Mutating a nanobody against a DUF2000 family protein

The surface covered by the binder combined a short strand, one face of a helix and several loop residues of the target, a DUF2000 family protein from Providencia huaxiensis. All structures and outcomes described here were computed, and statements about binding express the predicted quality of the interface, with no experiment behind them.

Target sequence, possibly one domain of the protein: MIFNPAEHRCAIVVNQDLSNGLVMNAASVIGVSLGNKVNNIVGEDLNSTDNINYPGVIYVPLPILKSPEQYIKEIEVAALKVNEIYVIPFRVC

Starting nanobody sequence: QVQLQESGGGLVQPGGSLRLSCAASGSTSSILLEGWYRQPPGKQREWVATILYNGLPAYADSVKGRFAISRDNAKNTVYLQMNDLKPEDTAVYYCNAQSAYSESWGQGTQVTVSS

Backbone model:
Amino acid sequence: MIFNPAEHRCAIVVNQDLSNGLVMNAASVIGVSLGNKVNNIVGEDLNSTDNINYPGVIYVPLPILKSPEQYIKEIEVAALKVNEIYVIPFRVC
Amino acid sequence: QVQLQESGGGLVQPGGSLRLSCAASGSTSSILLEGWYRQPPGKQREWVATILYNGLPAYADSVKGRFAISRDNAKNTVYLQMNDLKPEDTAVYYCNAQSAYSESWGQGTQVTVSS
């Protein structure tokens, strides 16, 4: 998939009952997959005046939203049926 | 900041219908996720329905098929259409909105289903 900021938005939806540590882990894992699977979502590298290169990061907002687990389960199924929605499911054991 | 105001609650007979409204004001373009929760008398607050900014909804099992959540983006208002109401639907209904940086709750609106 190629990300187009004029046409696409992204968000991470997590189970509202997770502890903060589990939320941070889930968001991090999903973010790694997002950066690997979605083209054009990571910005260009930055070069400092003293020739230090800083790798690019995501250049659009990536909000982390909390919801009931049942919402997540239902939206995963519904979104997989819609070709316009790219879904990265992640399950914390 | 987003402020939320619920309306549309009231007294209704079993089998009746109500439509709740949640009007949002303030930084409303930042809202990404909205939902309805309810607190029955003497019980903990429970989830009812949620809608994502792209319009995808989901519902608690106890209300599925009877309730419908929708959003009017032009009015910054989320609705909960409540049909075939039962006495166990009696509760204070709260709306919730989340942005990237904050979460807001309304003050609540009372729904009473009684014969």

Residues are numbered sequentially along each chain, without an antibody numbering scheme. On the target, the strand ran from I64 to S67, flanked by P63 and P68, and the helix presented Q70, Y71, E74, I75, A78 and A79. R9, A11 and Q16 lay in loops near the N terminus.

In the starting model, the nanobody's CDR1 lay against target P63, L65 and Y71. CDR2 followed the helix and reached R9 and A11, while CDR3 met K66. Framework residues also took part, mostly near the beginning of the helix. Each variant was made from the working design, meaning the best design up to that point, and was compared with it.

1. Y53F removed the hydroxyl from a CDR2 tyrosine that rested against target R9 and A11. The mutation was predicted to strengthen binding and entered the working design. F53 kept both contacts, which suggested that the ring was sufficient for this packing. The hydroxyl may have carried a cost for leaving water without gaining a good partner, although the contacts alone did not explain the improvement.

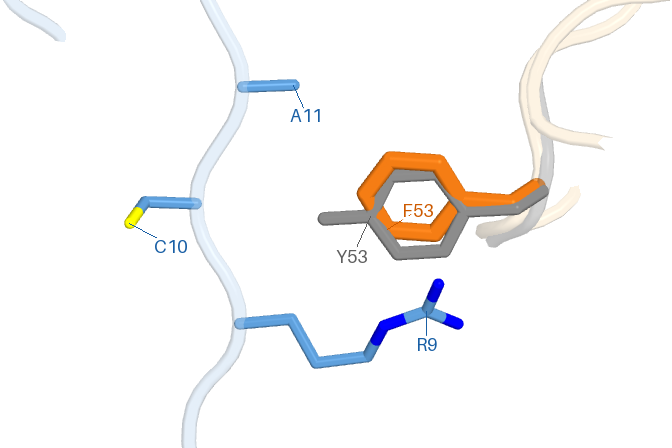
Y53F beside target R9, C10 and A11, with the old side chain in gray, the new one in orange and target residues in blue. The close-ups each come from a single predicted structure, whose polar contacts are dashed; some don't hold up in repeat predictions, and the text doesn't count them.

2. S102G removed the side chain of a CDR3 serine that had no stable contact with the target. This was expected to hurt, so serine stayed. Glycine made no lasting contact either, and a new contact elsewhere, between binder L56 and target A78, did not make up the loss. Glycine gives a backbone more freedom, so one possible reason was a less well organized CDR3.

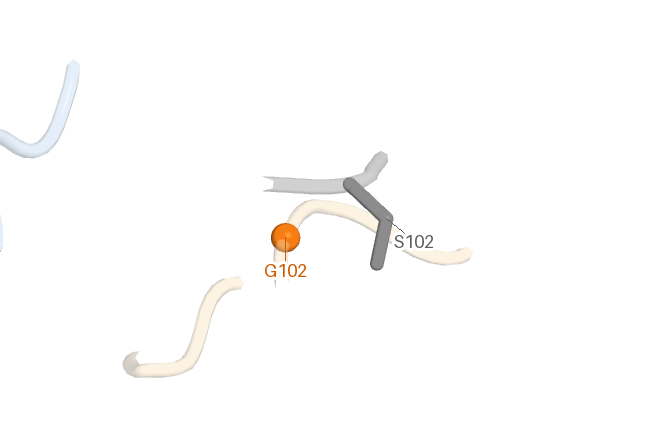
S102G, with no target residue near enough to be drawn.

3. S99V placed valine at another CDR3 position, where serine only grazed target L65. Predicted binding weakened, and the variant was set aside. Valine came no closer to real packing against L65, so the extra nonpolar surface apparently earned nothing at the interface.

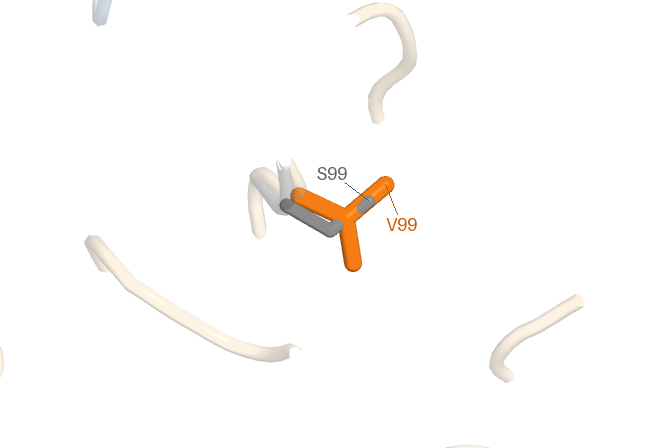
S99V, shown without target residues because none lies close enough.

4. F53N exchanged the ring lying against target R9 and A11 for a small polar amide. It was predicted to weaken binding greatly, and F53 was retained. The variant could not be placed on the target with confidence, so its contacts were unknown. Since both tyrosine and phenylalanine had packed here, the loss of a broad aromatic surface was the likely cause.

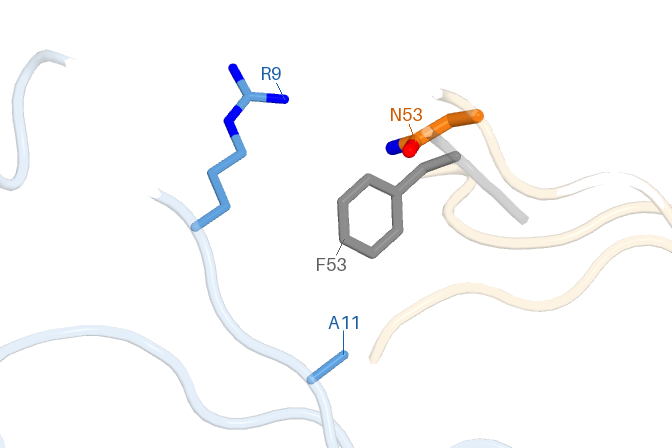
F53N with target R9 and A11.

5. L52F introduced a ring in place of a CDR2 leucine that formed a backbone hydrogen bond with target Y71. A large loss of binding was predicted, leaving the working design unchanged. No reliable model of the complex emerged. A backbone bond does not call for a particular side chain, but it does need the backbone in the right place, and the larger, stiffer phenylalanine may have displaced it.

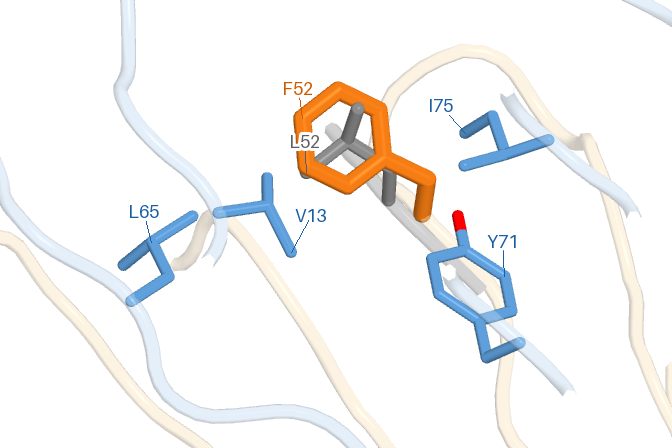
L52F among target V13, L65, Y71 and I75.

6. L33Y altered the CDR1 leucine that touched both L65 on the target's strand and Y71 on its helix. The mutation was expected to hurt severely and was discarded. The binding arrangement became uncertain. Leucine plausibly fitted a limited nonpolar space between strand and helix, where tyrosine would have needed more room and a partner for its hydroxyl.

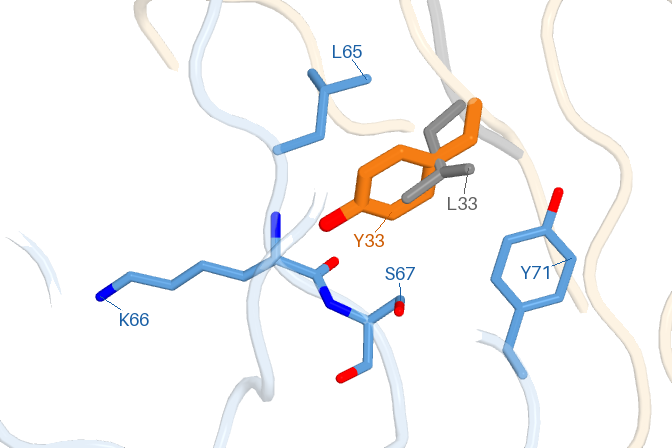
L33Y laid onto the earlier design's pose, with target L65, K66, S67 and Y71.

7. L56I moved the branch point of a CDR2 side chain. In the working design, L56 had a backbone hydrogen bond with target Y71 and lay against I75 and A79. The change was predicted to weaken binding, so leucine remained. Isoleucine preserved the hydrogen bond and the I75 contact but lost A79, while binder E103 gained a salt bridge to target K66. Because the two residues are isomers, the result pointed to shape: leucine seemed to follow the helix surface better.

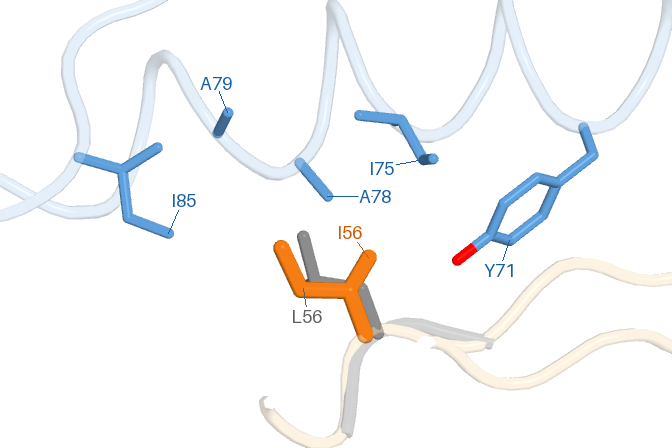
L56I with target Y71, I75, A78, A79 and I85.

8. F53E put a negative charge where phenylalanine contacted target R9 and A11. Binding was predicted to be much weaker, and the mutation was dropped. There was no dependable structure in which to look for a salt bridge to R9. Together with F53N, this suggested that the site favored a ring against alanine and the arginine side chain, and that a complementary charge was no substitute.

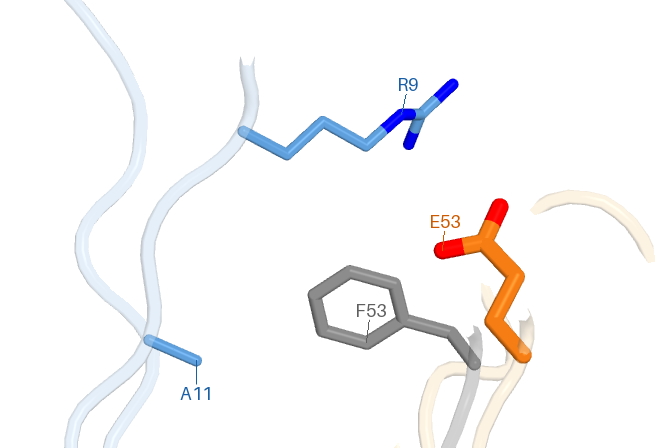
F53E next to target R9 and A11.

9. T50D replaced a CDR2 threonine that sat against target Y71 with aspartate. This was expected to hurt badly, and T50 was kept. The nanobody no longer had a well defined position on the target. A likely explanation was the cost of burying a carboxylate beside the tyrosine ring, along with the loss of threonine's methyl group.

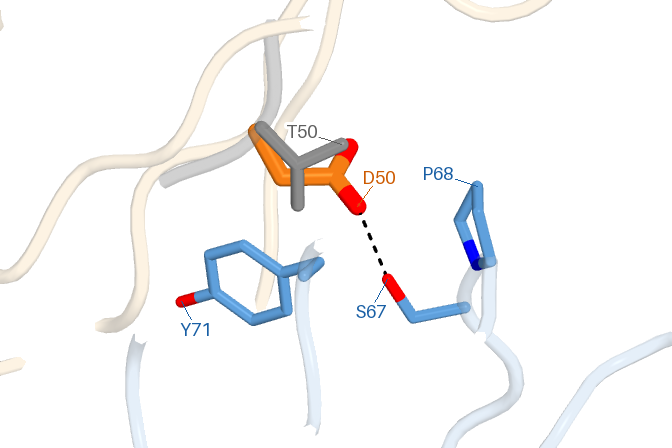
T50D near target S67, P68 and Y71.

10. L52Y substituted tyrosine for the leucine joined to target Y71 by a backbone hydrogen bond. The prediction was a sharp weakening of binding, and leucine again stayed. No trustworthy contacts could be assigned. Phenylalanine had fared similarly, so the hydroxyl was probably not the main problem, and neither ring appeared to reproduce leucine's fit.

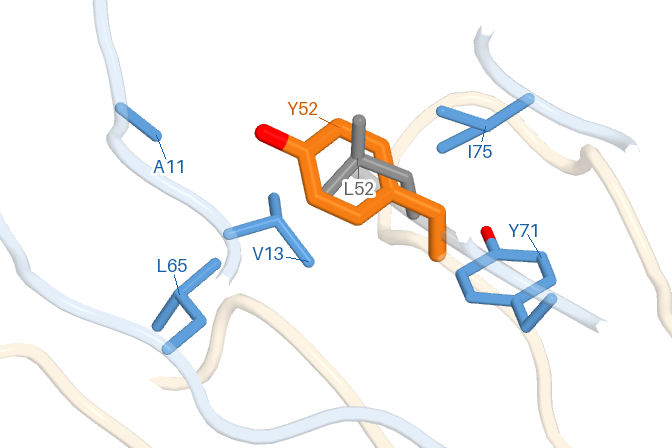
L52Y among target A11, V13, L65, Y71 and I75.

11. A58R placed a long, positive side chain at a CDR2 alanine that lay against Y71 and E74 of the target helix. It was predicted to weaken binding substantially and was not adopted. The complex could not be modelled with confidence. Arginine can pair with glutamate, but if the alanine methyl already filled the gap to the helix, there would have been little room to form such a pair with E74.

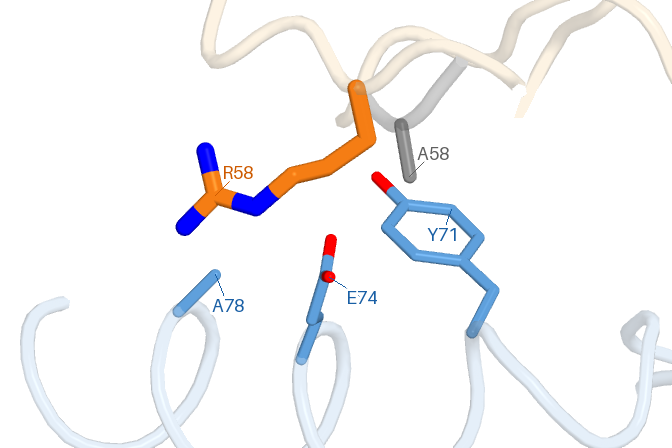
A58R facing target Y71, E74 and A78.

12. P57L replaced a CDR2 proline that made only glancing contact with target Y71. The mutation was expected to help, and the working design now carried Y53F and P57L. Leucine brushed both Y71 and I75, too lightly to explain the gain with any certainty. Removing proline's backbone restriction may have let the neighboring binder residues L56 and A58 settle more comfortably on the helix.

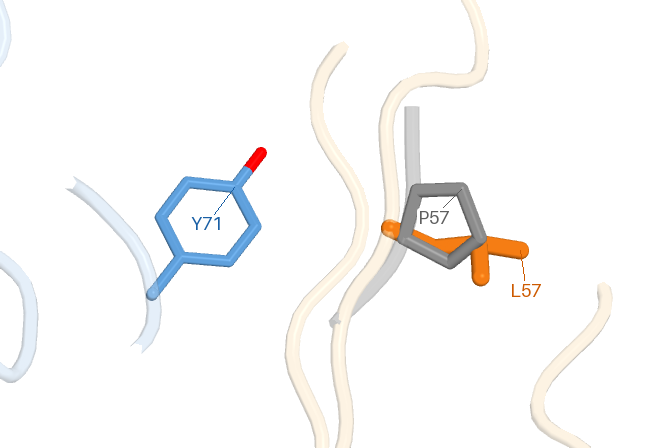
P57L beside target Y71.

13. Q98D shortened and charged a CDR3 glutamine that hydrogen bonded to the backbone of target K66. Weaker binding was predicted, so Q98 remained. Aspartate still bonded to that backbone and also packed against L65, and binder L33 picked up a contact with target S67. More contacts therefore did not mean a better predicted interface. A charge held beside the nonpolar L65 may have cost more than they returned.

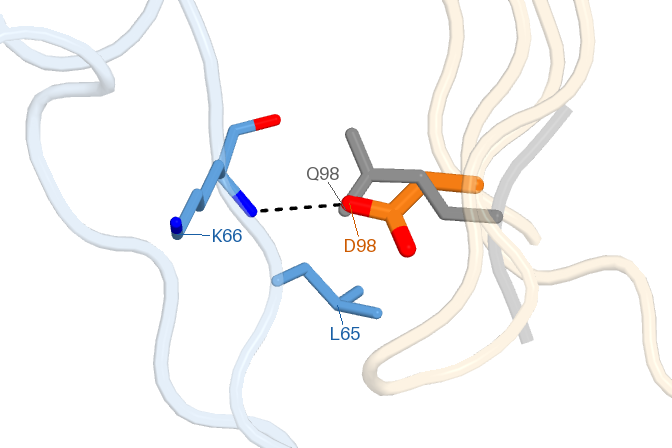
Q98D with target L65 and K66.

14. L52V tried a smaller aliphatic residue at the leucine that shared a backbone hydrogen bond with target Y71. It was expected to hurt a great deal and was rejected. The variant's placement on the target was unreliable. Excess bulk could not account for all three results at this position, so the better inference was that leucine's particular length and branching supported the fit of CDR2.

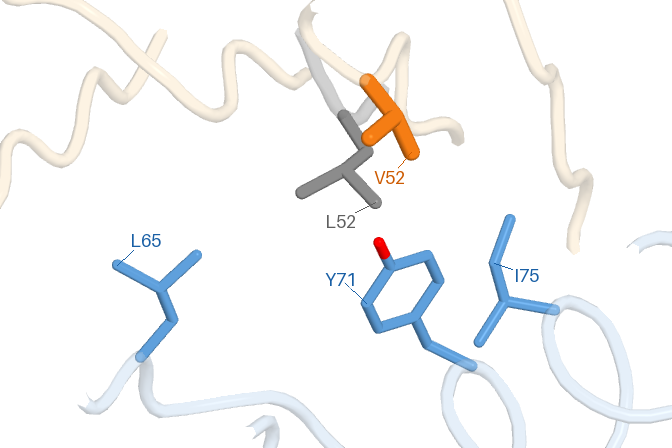
L52V with target L65, Y71 and I75.

15. Y59Q replaced a CDR2 tyrosine whose link to the target was a backbone hydrogen bond with Q70. Predicted binding was essentially unchanged, and the working design kept tyrosine. Glutamine only skimmed Q70 and E74, and the hydrogen bond was no longer seen. Neither the ring nor that bond seemed to contribute much.

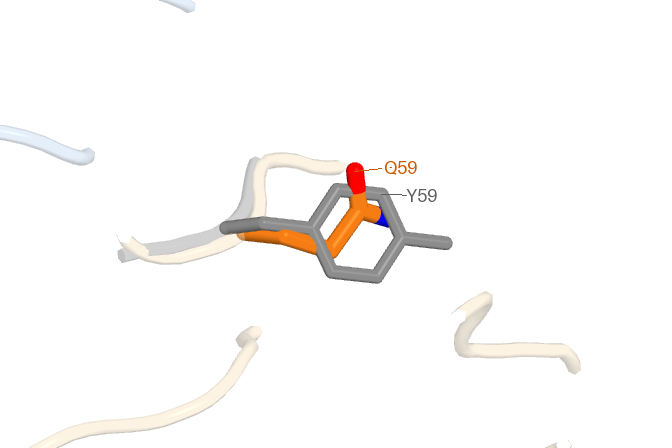
Y59Q, with no target residue within drawing distance.

16. A58W put an indole ring where alanine met target Y71 and E74. The mutation was predicted to weaken binding drastically, and alanine was retained. No convincing bound arrangement was found. Tryptophan and arginine differ in chemistry but are both large, which made crowding against the helix a reasonable common explanation.

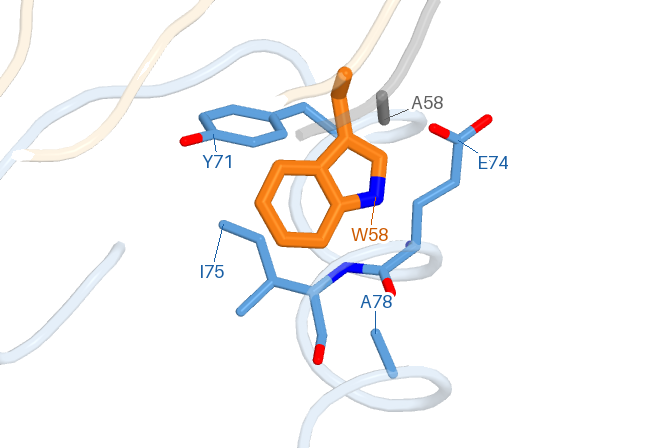
A58W facing target Y71, E74, I75 and A78.

17. A58V added two methyl groups to the same alanine, which contacted target Y71 and E74. Even this was expected to hurt heavily, and A58 stayed. Once more the contacts could not be determined. With charged, aromatic and small branched replacements all disfavored, the position appeared to have very little space beyond a single methyl group.

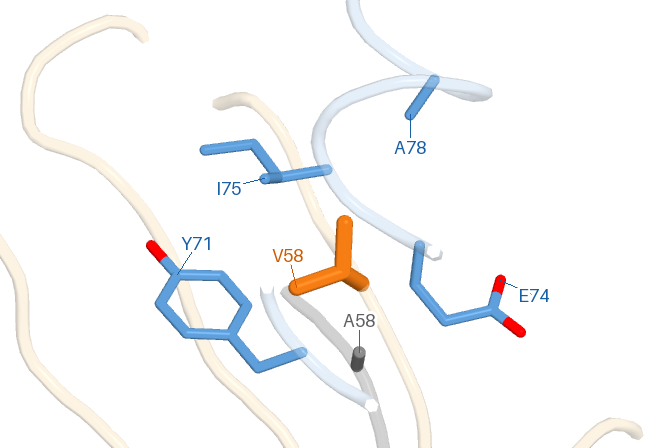
A58V with target Y71, E74, I75 and A78.

18. L32D exchanged a CDR1 leucine resting on target P63 and L65 for aspartate. The mutation was predicted to strengthen binding and joined the working design. D32 kept both contacts and formed a salt bridge with target R9, and the adjacent binder residue I31 gained a backbone hydrogen bond to the same arginine. The gain probably came from adding these polar interactions without giving up the packing. By contrast, the acid introduced near R9 at position 53 had come at the expense of a ring.

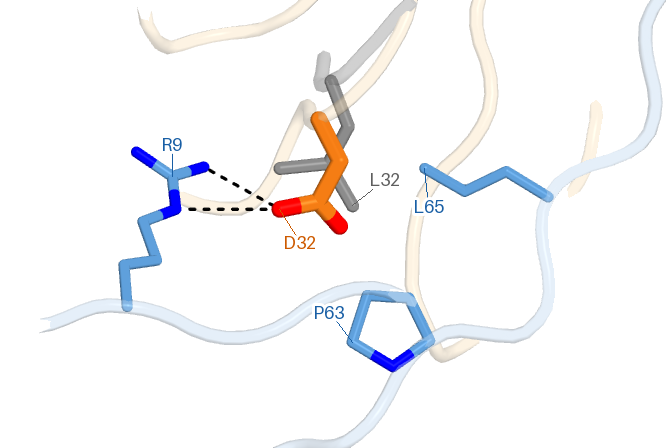
L32D with target R9, P63 and L65.

The best design overall carried L32D, Y53F and P57L. It was predicted to bind far better than the starting nanobody, and its interface was modelled with confidence.

Final nanobody sequence: QVQLQESGGGLVQPGGSLRLSCAASGSTSSIDLEGWYRQPPGKQREWVATILFNGLLAYADSVKGRFAISRDNAKNTVYLQMNDLKPEDTAVYYCNAQSAYSESWGQGTQVTVSS

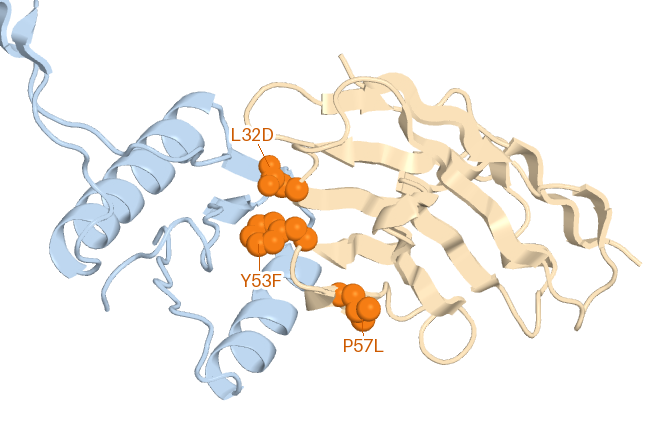
The whole final complex, with the target in pale blue, the binder in pale orange and the side chains changed by L32D, Y53F and P57L as orange spheres.

The predictions favored a binder that fitted closely around target Y71 and the neighboring L65. In the final model, binder L33, W47, T50 and A58 packed against Y71, and L52 and L56 made backbone hydrogen bonds with it. L33 also covered target L65, while L56 reached I75 and I85. Among the residues tried, this center preferred leucine at 33, 52 and 56, threonine at 50 and alanine at 58. Leucine was favored over proline at 57, despite little direct contact.

Around target R9, the predictions favored an aromatic ring at binder position 53, preferably phenylalanine, and aspartate at 32 to supply the opposite charge. Along the strand they preferred neutral glutamine to aspartate at 98, bonded to the backbone of target K66. The final model also paired binder Y37 with target Q16, D61 with Q70, K64 with E74, A100 with P63 and E103 with K66, but those binder positions, like W47, were never varied.

The changes most strongly disfavored in the predictions were enlarging A58, replacing L52 with a ring or with valine, putting tyrosine at 33 or aspartate at 50, and trading the ring at 53 for an amide or an acid. Smaller predicted losses argued for keeping the CDR3 serines at 99 and 102, although they scarcely met the target, whereas position 59 tolerated glutamine. A new charge was expected to help only where it found a partner and left the existing packing intact.